Engineer: A tyrosine stands in a loop of this target, close to a cysteine-bearing helix and a strand rich in isoleucine and valine. The protein is a glycosyltransferase family 2 member from Phascolarctobacterium, possibly just one domain of it.

The target sequence is MNKEPLINIIVPVYNTEKYIRKCLDSIVNQTYRNLEIILVDDGSTDSSGDICDEYAHKDARIKVIHKENGGVSSARNAALDLCTPGGGTSLPLLTVMIG

The starting design, a 93-residue minibinder, is SFDLKKLAEENKLIFVIDPAEEDRNIKIAKDIIKNYLKRGILPFRVIILAESDKAAKKYAKKMERRIKRLLKKLNIDPKKAKYKVYYYPMNFQ

Co-folded model of the target and the binder:
């Protein structure tokens, strides 16, 4: 029996290398465990994207999308597609990080 | 800093925004929210994380203004668009 419904968390990431570790730590260490965390790297030029990948390797709840062309529509589409895992029984969540 | 159990009780969507040195992350968030609104994905929550409480509050107000402007552009009644913007300092002072 699943006691907690799935929370989808979406984190847009752009050039936040100074802050992203603290942001991700605050999410992954939540007592609410049933999370799907989608990190959308919108073409970062600093180490933000590499940090996202590092966290995804350590936590299976984290998925990373890297957008290389800087187009806002591409990041938007990827987030929407990932917001519907589980056939519509999940409540979509958008987590946005502003560093 | 923030408690997902408490926010999930309000039944819904959580956005975490940590302002970068630019407005880019707010713009990305706005575009994602626009698509949510066009698809009828409600309710949602936005969480602003910033270096200090003062900065987080400032960016939360900026995001609120952008969402309200977006609702007008999409001709959506603000009272029917169930969302909430929260803000927290990352250093938790």
């Amino acid at each position: 029996m699943n006691k907690e419904p799935l929370i989808n968390i979406i984190v847009p990431v752009y050039n936040t290398e100074k802050y992203i570790r603290k942001c991700l730590d605050s999410i992954v260490n939540q007592t609410y465990r049933n999370l799907e965390i989608i990190l959308v790297d919108d073409g970062s030029t600093d180490s933000s994207g590499d940090i996202c990948d590092e966290y995804a390797h350590k936590d299976a709840r984290i998925k990373v999308i890297h957008k290389e062309n800087g187009g806002v529509s591409s990041a938007r589409n990827a987030a929407l597609d990932l917001c519907t895992p589980g056939g519509g029984t999940s409540l979509p969540l958008l987590t946005v990080m502003i560093g | 800093s923030f408690d997902l159990k408490k926010l999930a009780e309000e039944n819904k969507l959580i956005f975490v925004i940590d302002p970068a040195e630019e407005d880019r992350n707010i713009k990305i968030a706005k575009d994602i929210i626009k698509n949510y609104l066009k698809r009828g994905i409600l309710p949602f929550r936005v969480i602003i994380l910033a270096e200090s409480d003062k900065a987080a509050k400032k960016y939360a107000k900026k995001m609120e203004r952008r969402i309200k402007r977006l609702l007008k552009k999409l001709n959506i009644d603000p009272k029917k668009a169930k969302y909430k913007v929260y803000y927290y300092p990352m250093n938790f002072q």

Analyst: Nothing here has been made or assayed, so structures and binding outcomes alike are computed. Each round changes the template, meaning the best binder so far.

Engineer: The first change is L13I, on the binder's first strand, where the leucine rests on target P92, L93 and L94. Do you estimate that it strengthens, weakens or preserves binding?

Analyst: Preserves it, by this estimate, and the template stays. Isoleucine touches target L91 and P92, while backbone hydrogen bonds to target T95, M97 and I98 disappear. The contacts don't explain why that costs so little.

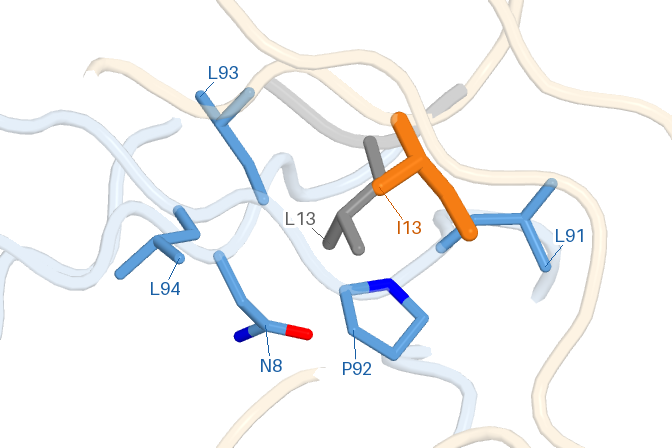
L13I near target L91 to L94, with the old side chain gray, the new one orange and target residues blue. Dashes in these pictures mark polar contacts in a single prediction; some don't hold up in repeat predictions, and the text doesn't count them.

Engineer: R24Y/N25Q is in the second helix. The arginine lies against target Y14 and forms a salt bridge with D42; the asparagine bonds to Y14's backbone. Is binding preserved?

Analyst: Essentially preserved, as modelled, so the pair isn't kept. Tyrosine still meets target Y14 and hydrogen-bonds to D42, perhaps standing in for the salt bridge. Glutamine only grazes that loop.

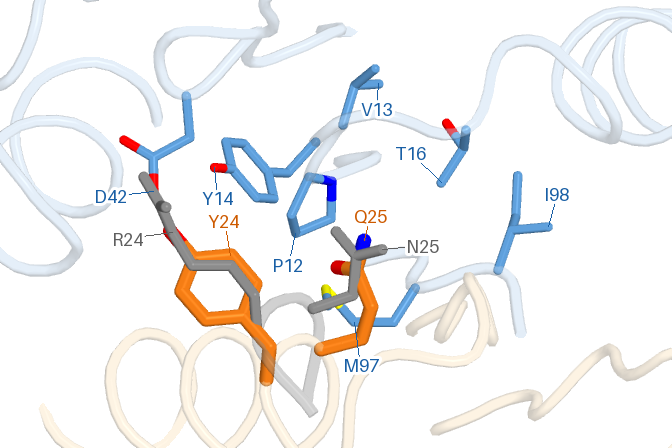
R24Y/N25Q beside target Y14, T16 and D42.

Engineer: F15, on the first strand, leans on target T95 and V96. What's the verdict on F15Y?

Analyst: Unfavourable, with weaker predicted binding. Tyrosine hardly reaches target T95, and backbone bonds to Q30, T95 and M97 go. The added hydroxyl may sit poorly in these largely nonpolar surroundings.

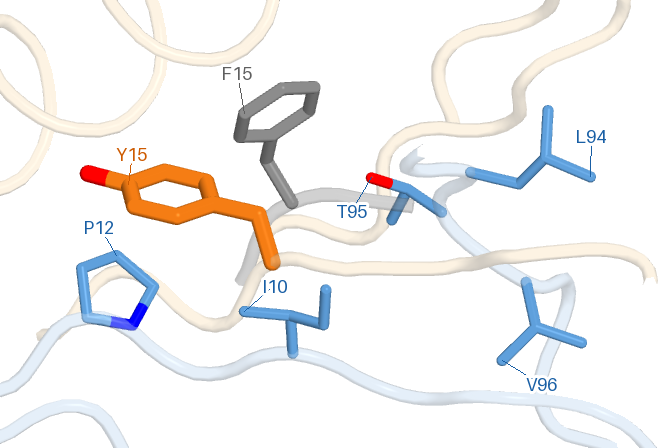
F15Y with target I10, T95 and V96.

Engineer: I14 and V16 pair backbone to backbone with target T95 to M97, and the valine's side chain meets T95 and V96. Your best estimate for I14M/V16H?

Analyst: It weakens binding, by this estimate. The binder repositions and that pairing is gone, with methionine on target I27 and histidine on Y19. Losing beta-branched residues, which favor strands, could be why, though I can't separate the changes.

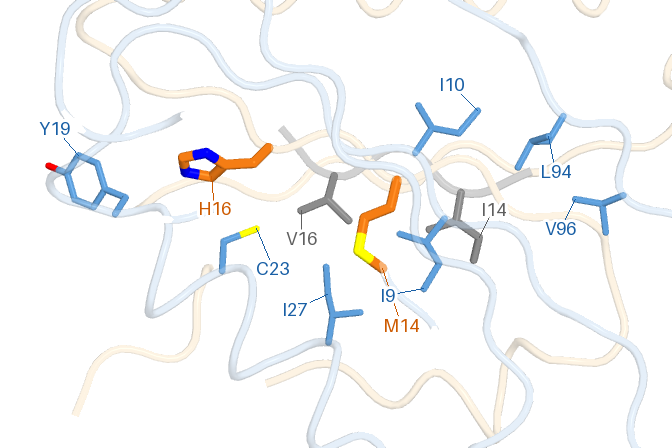
I14M/V16H among target I9, Y19, I27 and V96.

Engineer: F2, in the opening loop, lies on target Q30 and makes a backbone hydrogen bond to it. Does binding hold up in F2R?

Analyst: No, it's predicted to fall. Arginine finds no lasting partner, and binder L4 loses its bond to target Q30 and its contact with L35. The ring probably helps seat this end.

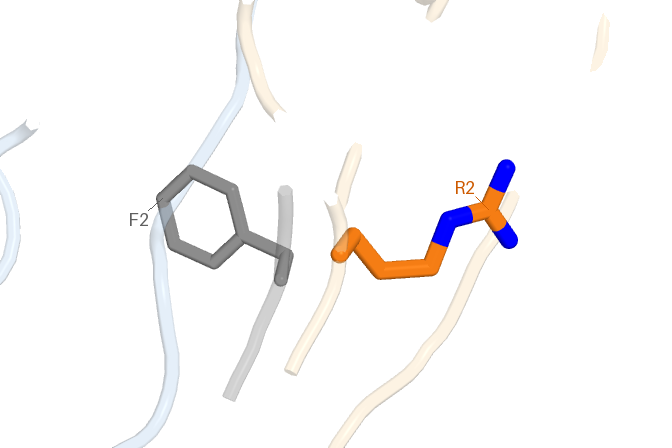
F2R, with the old binder laid onto the new pose and no target residue near enough to draw.

Engineer: L13 sits against target P92 to L94, and E51, in a loop, touches and hydrogen-bonds to target Y19. What's the verdict on L13E/E51L?

Analyst: Unfavourable: modelled binding drops. Glutamate retains only target P92. Leucine meets Y19 and G99, and new backbone bonds form with target I98. A charge beside leucines or the lost bond to Y19 could be responsible.

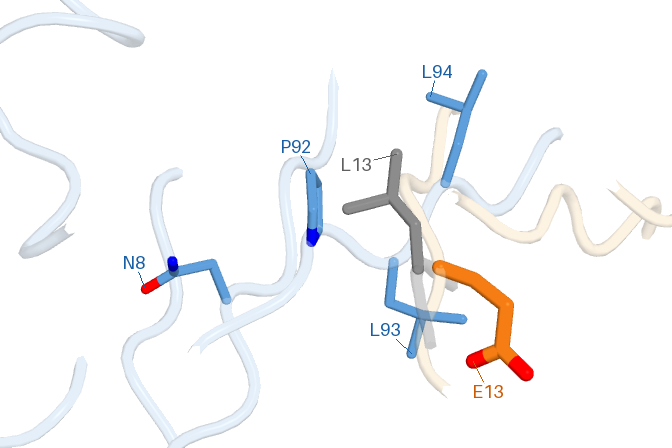
L13E near target P92, L93 and L94.

Engineer: I28, in the second helix, contacts target P12 and D42. Would you expect I28L to strengthen, weaken or preserve binding?

Analyst: Strengthen it, by this estimate, and I28L enters the template. Leucine has the same partners, while the first strand gives up contacts with target T95, M97 and I98. Leucine suits helices better and may fit more comfortably here, but the contacts alone don't explain the gain.

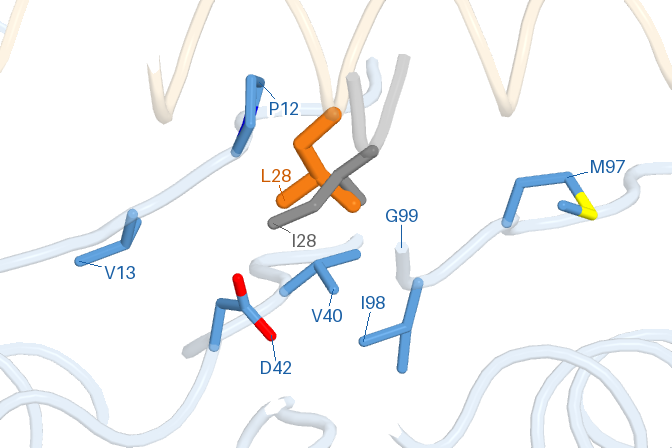
I28L beside target P12, V40 and D42.

Engineer: In this template, L13 rests on target I10. Is binding preserved in L13M?

Analyst: Yes, it's predicted to be much the same, and leucine stays. Methionine meets target N8 instead, and binder M90 and F92 pick up target K22. With isoleucine also tolerated, position 13 seems relaxed about hydrophobic shape.

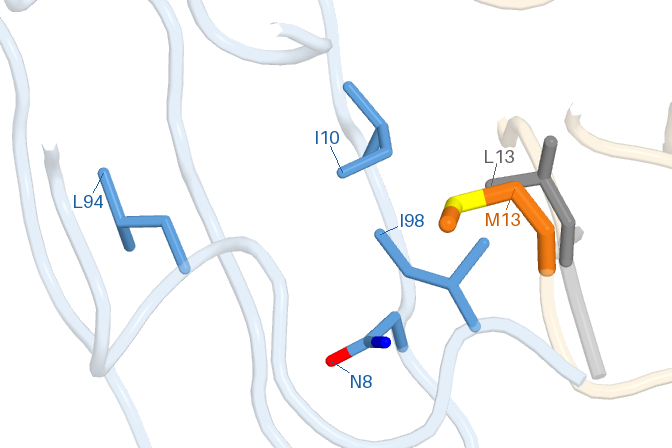
L13M with target N8 and I10.

Engineer: A29, in the second helix, just brushes target P12, and M90, in the last loop, lies on target Y19. Your verdict on A29G/M90D?

Analyst: Favourable: predicted binding improves, and both are carried forward. Neither new residue makes much contact, but the binder shifts, bringing I14 onto target I9, N25 onto target Y14 and I32 onto target V40. That reseating may be the benefit, though neither change can be credited alone.

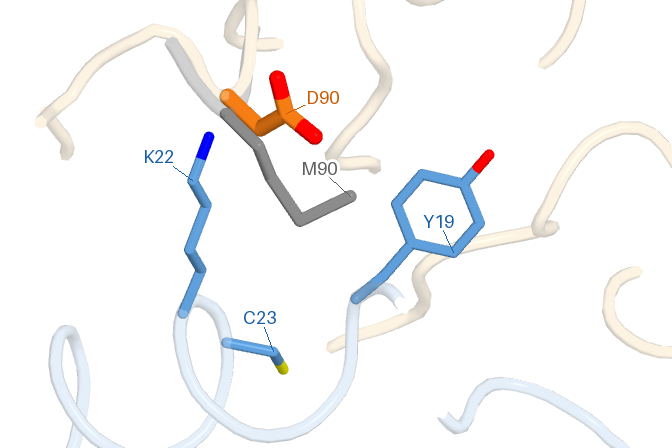
M90D near target Y19, K22 and C23.

Engineer: Y36, further along the second helix, touches target I10, L91 and L93. What's your estimate for Y36W?

Analyst: It weakens binding greatly, by this estimate. Tryptophan reaches target I10, L93 and L94 and bonds to L93's backbone, yet the recently gained contacts with I9 and V40 vanish. The larger ring may push the binder out of place.

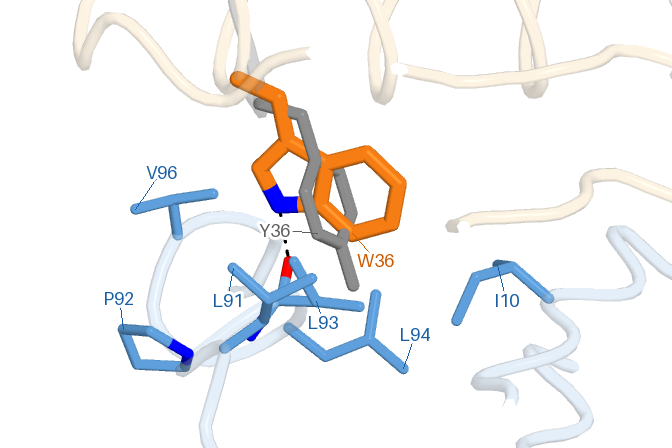
Y36W among target I10, L93 and L94.

Engineer: D18, in the loop after the first strand, rests against target Y19. Is binding preserved in D18P?

Analyst: Preserved and improved in the prediction, so D18P joins the template. Proline nestles against target V11, T16 and C23, while binder P19 gains a backbone bond to T16 and contact with Y19. A rigid, uncharged ring likely suits this mostly nonpolar spot and steadies the loop.

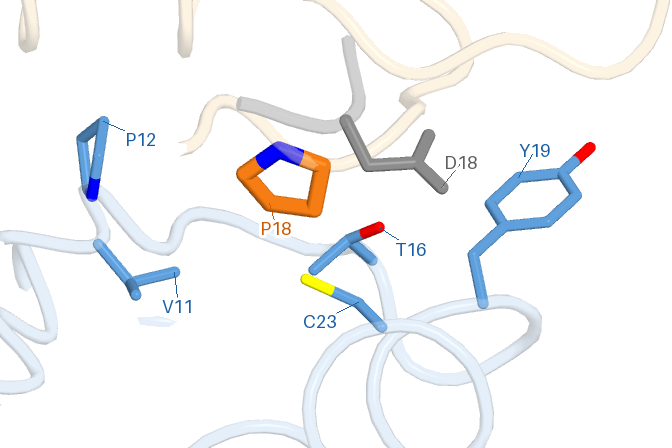
D18P with target V11, T16, Y19 and C23.

Engineer: L4, in the first helix, contacts target I9, Q30 and L35, with a backbone bond to Q30. What's the verdict on L4I?

Analyst: Neutral. Predicted binding is about unchanged, and leucine stays. Isoleucine keeps all of that and adds target I7, so this patch apparently accepts either shape.

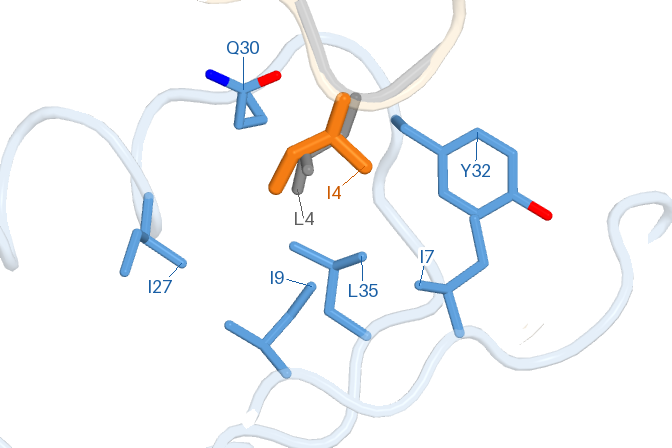
L4I among target I7, I9, Q30 and L35.

Engineer: L49, on the second strand, touches target C23, and F92, in the last loop, covers target Y19, K22 and C23. How do you estimate L49I/F92E affects binding?

Analyst: It weakens it, by this estimate. Isoleucine scarcely reaches the cysteine. Glutamate and binder D90 both form salt bridges with target K22, but exposed charge pairs may not repay the lost nonpolar packing. Either change could be at fault.

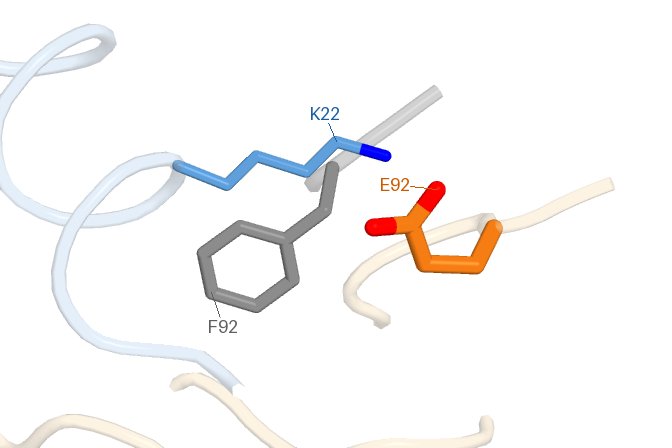
F92E beside target K22, with the old binder laid onto the new pose.

Engineer: Binder P19, in the loop after the first strand, lies on target Y19 and bonds through its backbone to T16. Is binding preserved in P19F?

Analyst: No, it's sharply reduced in the prediction. Phenylalanine keeps both interactions, so the contacts leave the drop unexplained. A bulky ring may be awkward in this loop.

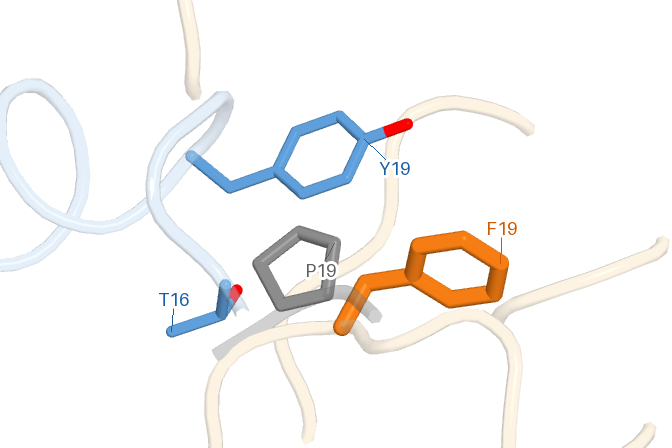
P19F with target T16 and Y19.

Engineer: Back to L49, against target C23. What's the verdict on L49D?

Analyst: Unfavourable, with weaker binding expected. Aspartate nearly loses the cysteine, and binder F2 leaves target S26. A short, charged side chain is probably a poor cover for this surface.

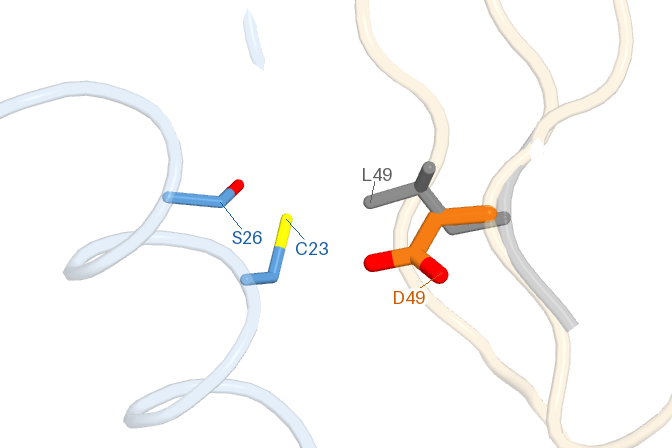
L49D near target C23 and S26.

Engineer: Y36 now sits on target L93 and V96 and hydrogen-bonds to L93's backbone. Does Y36G strengthen, weaken or preserve binding?

Analyst: Weakens it, by this estimate. Glycine only skims target M97, and binder N35 loses target V96. Glycine removes the packing and can loosen a helix. Taken with tryptophan, this suggests a site that needs filling but has limited room.

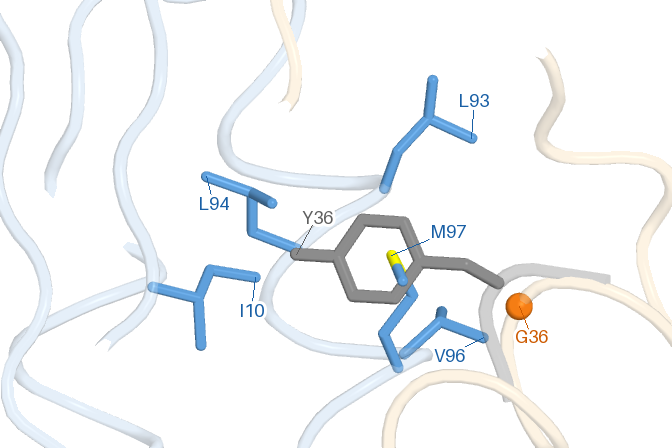
Y36G with target L93, V96 and M97.

Engineer: Loop residue E21 hardly touches target Y19, while L49 contacts target C23. Does binding survive E21Y/L49W?

Analyst: It's predicted to be greatly reduced. Tyrosine has no stable contact. Tryptophan spreads over target K22, C23 and S26, while binder N35 and Y36 lose target V96. Its bulk may tilt the binder, though the tyrosine could share the blame.

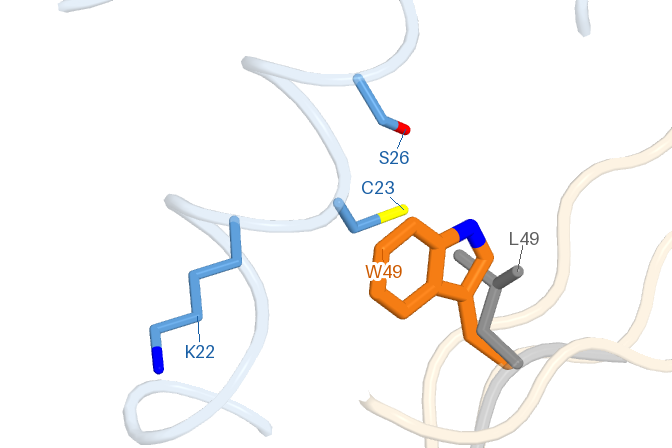
L49W against target K22, C23 and S26.

Engineer: Binder P19 again, on target Y19 and bonded to T16. Your verdict on P19Q?

Analyst: Neutral, with modelled binding about level, so proline stays. Glutamine keeps both interactions, although binder P18 loses target T16. Proline itself seems dispensable, which points to phenylalanine's bulk or hydrophobicity as the earlier trouble.

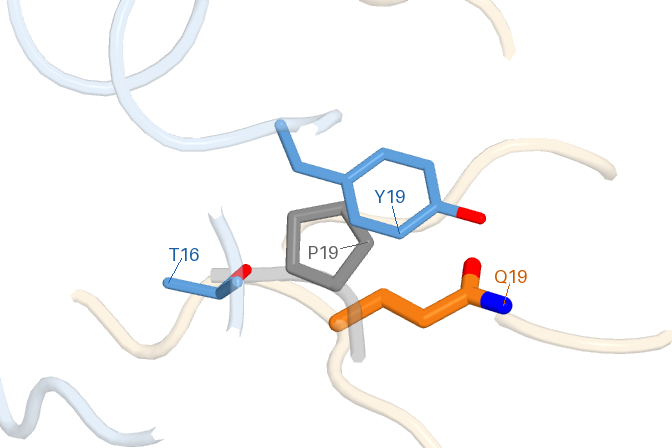
P19Q with target T16 and Y19.

Engineer: A8, in the first helix, touches target I7, and E21 only grazes target Y19. What's your best estimate for A8I/E21W?

Analyst: It weakens binding, by this estimate. Isoleucine adds target Y32, while tryptophan finds no consistent partner. An exposed aromatic or a beta-branched residue in the helix could be the cost; the contacts don't settle it.

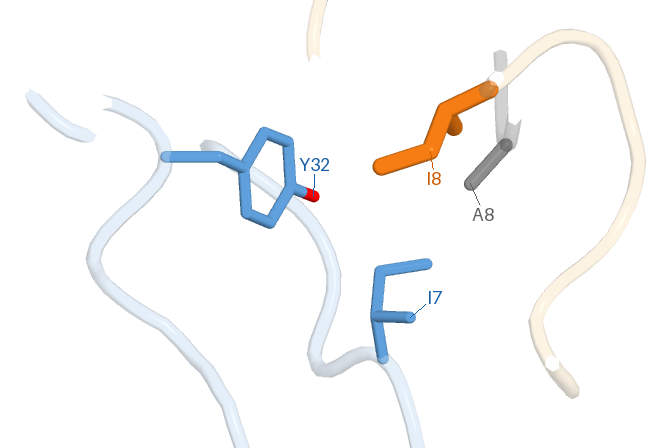
A8I beside target I7 and Y32.

Engineer: Which design comes out best overall?

Analyst: The template carrying D18P/I28L/A29G/M90D. It is predicted to bind far better than the start, with a confidently modelled interface.

Its sequence is SFDLKKLAEENKLIFVIPPAEEDRNIKLGKDIIKNYLKRGILPFRVIILAESDKAAKKYAKKMERRIKRLLKKLNIDPKKAKYKVYYYPDNFQ

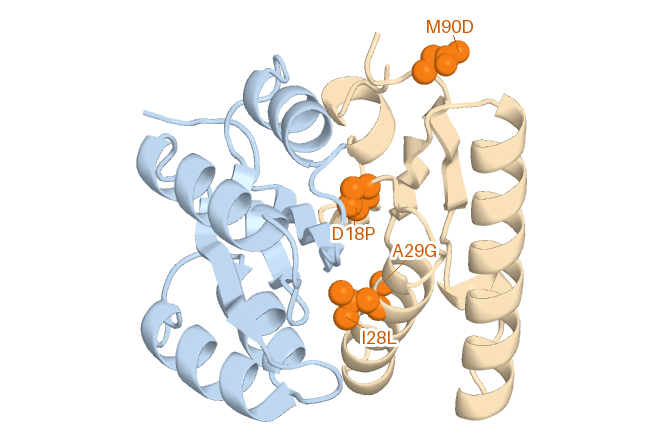
The final complex, with the target pale blue, the binder pale orange and side chains that differ from the start as orange spheres.

Engineer: So what does this target want from a binder?

Analyst: The predictions favor a strand laid alongside the target's own. Binder K12, I14 and V16 pair with the backbone of target N8 and I10, in place of the starting design's pairing with T95 to I98. Nonpolar side chains at 14 to 17 cover target I7, I9, I10, P12 and I27, with phenylalanine preferred to tyrosine at 15. Proline at 18 fits against target V11, T16 and C23.

On one flank, they favor phenylalanine at 2 on target Q30 and leucine or isoleucine at 4 on target I9 and L35. Along the second helix, they favor a hydrogen-bonding partner for target D42 at 24, leucine at 28 on target P12, and tyrosine at 36 on target L93 and V96. Around target Y19 and C23, the best design keeps L49, E51 and F92, though only position 49 was changed alone. G29 and D90 are supported only as a pair.

The predictions argue against arginine at 2, phenylalanine at 19, tryptophan or glycine at 36, and aspartate at 49. Aromatics at 21 gain no steady contact and appear only in designs with weaker predicted binding. Extra contacts or salt bridges don't guarantee a gain here; the models favor side chains sized to let the whole binder settle.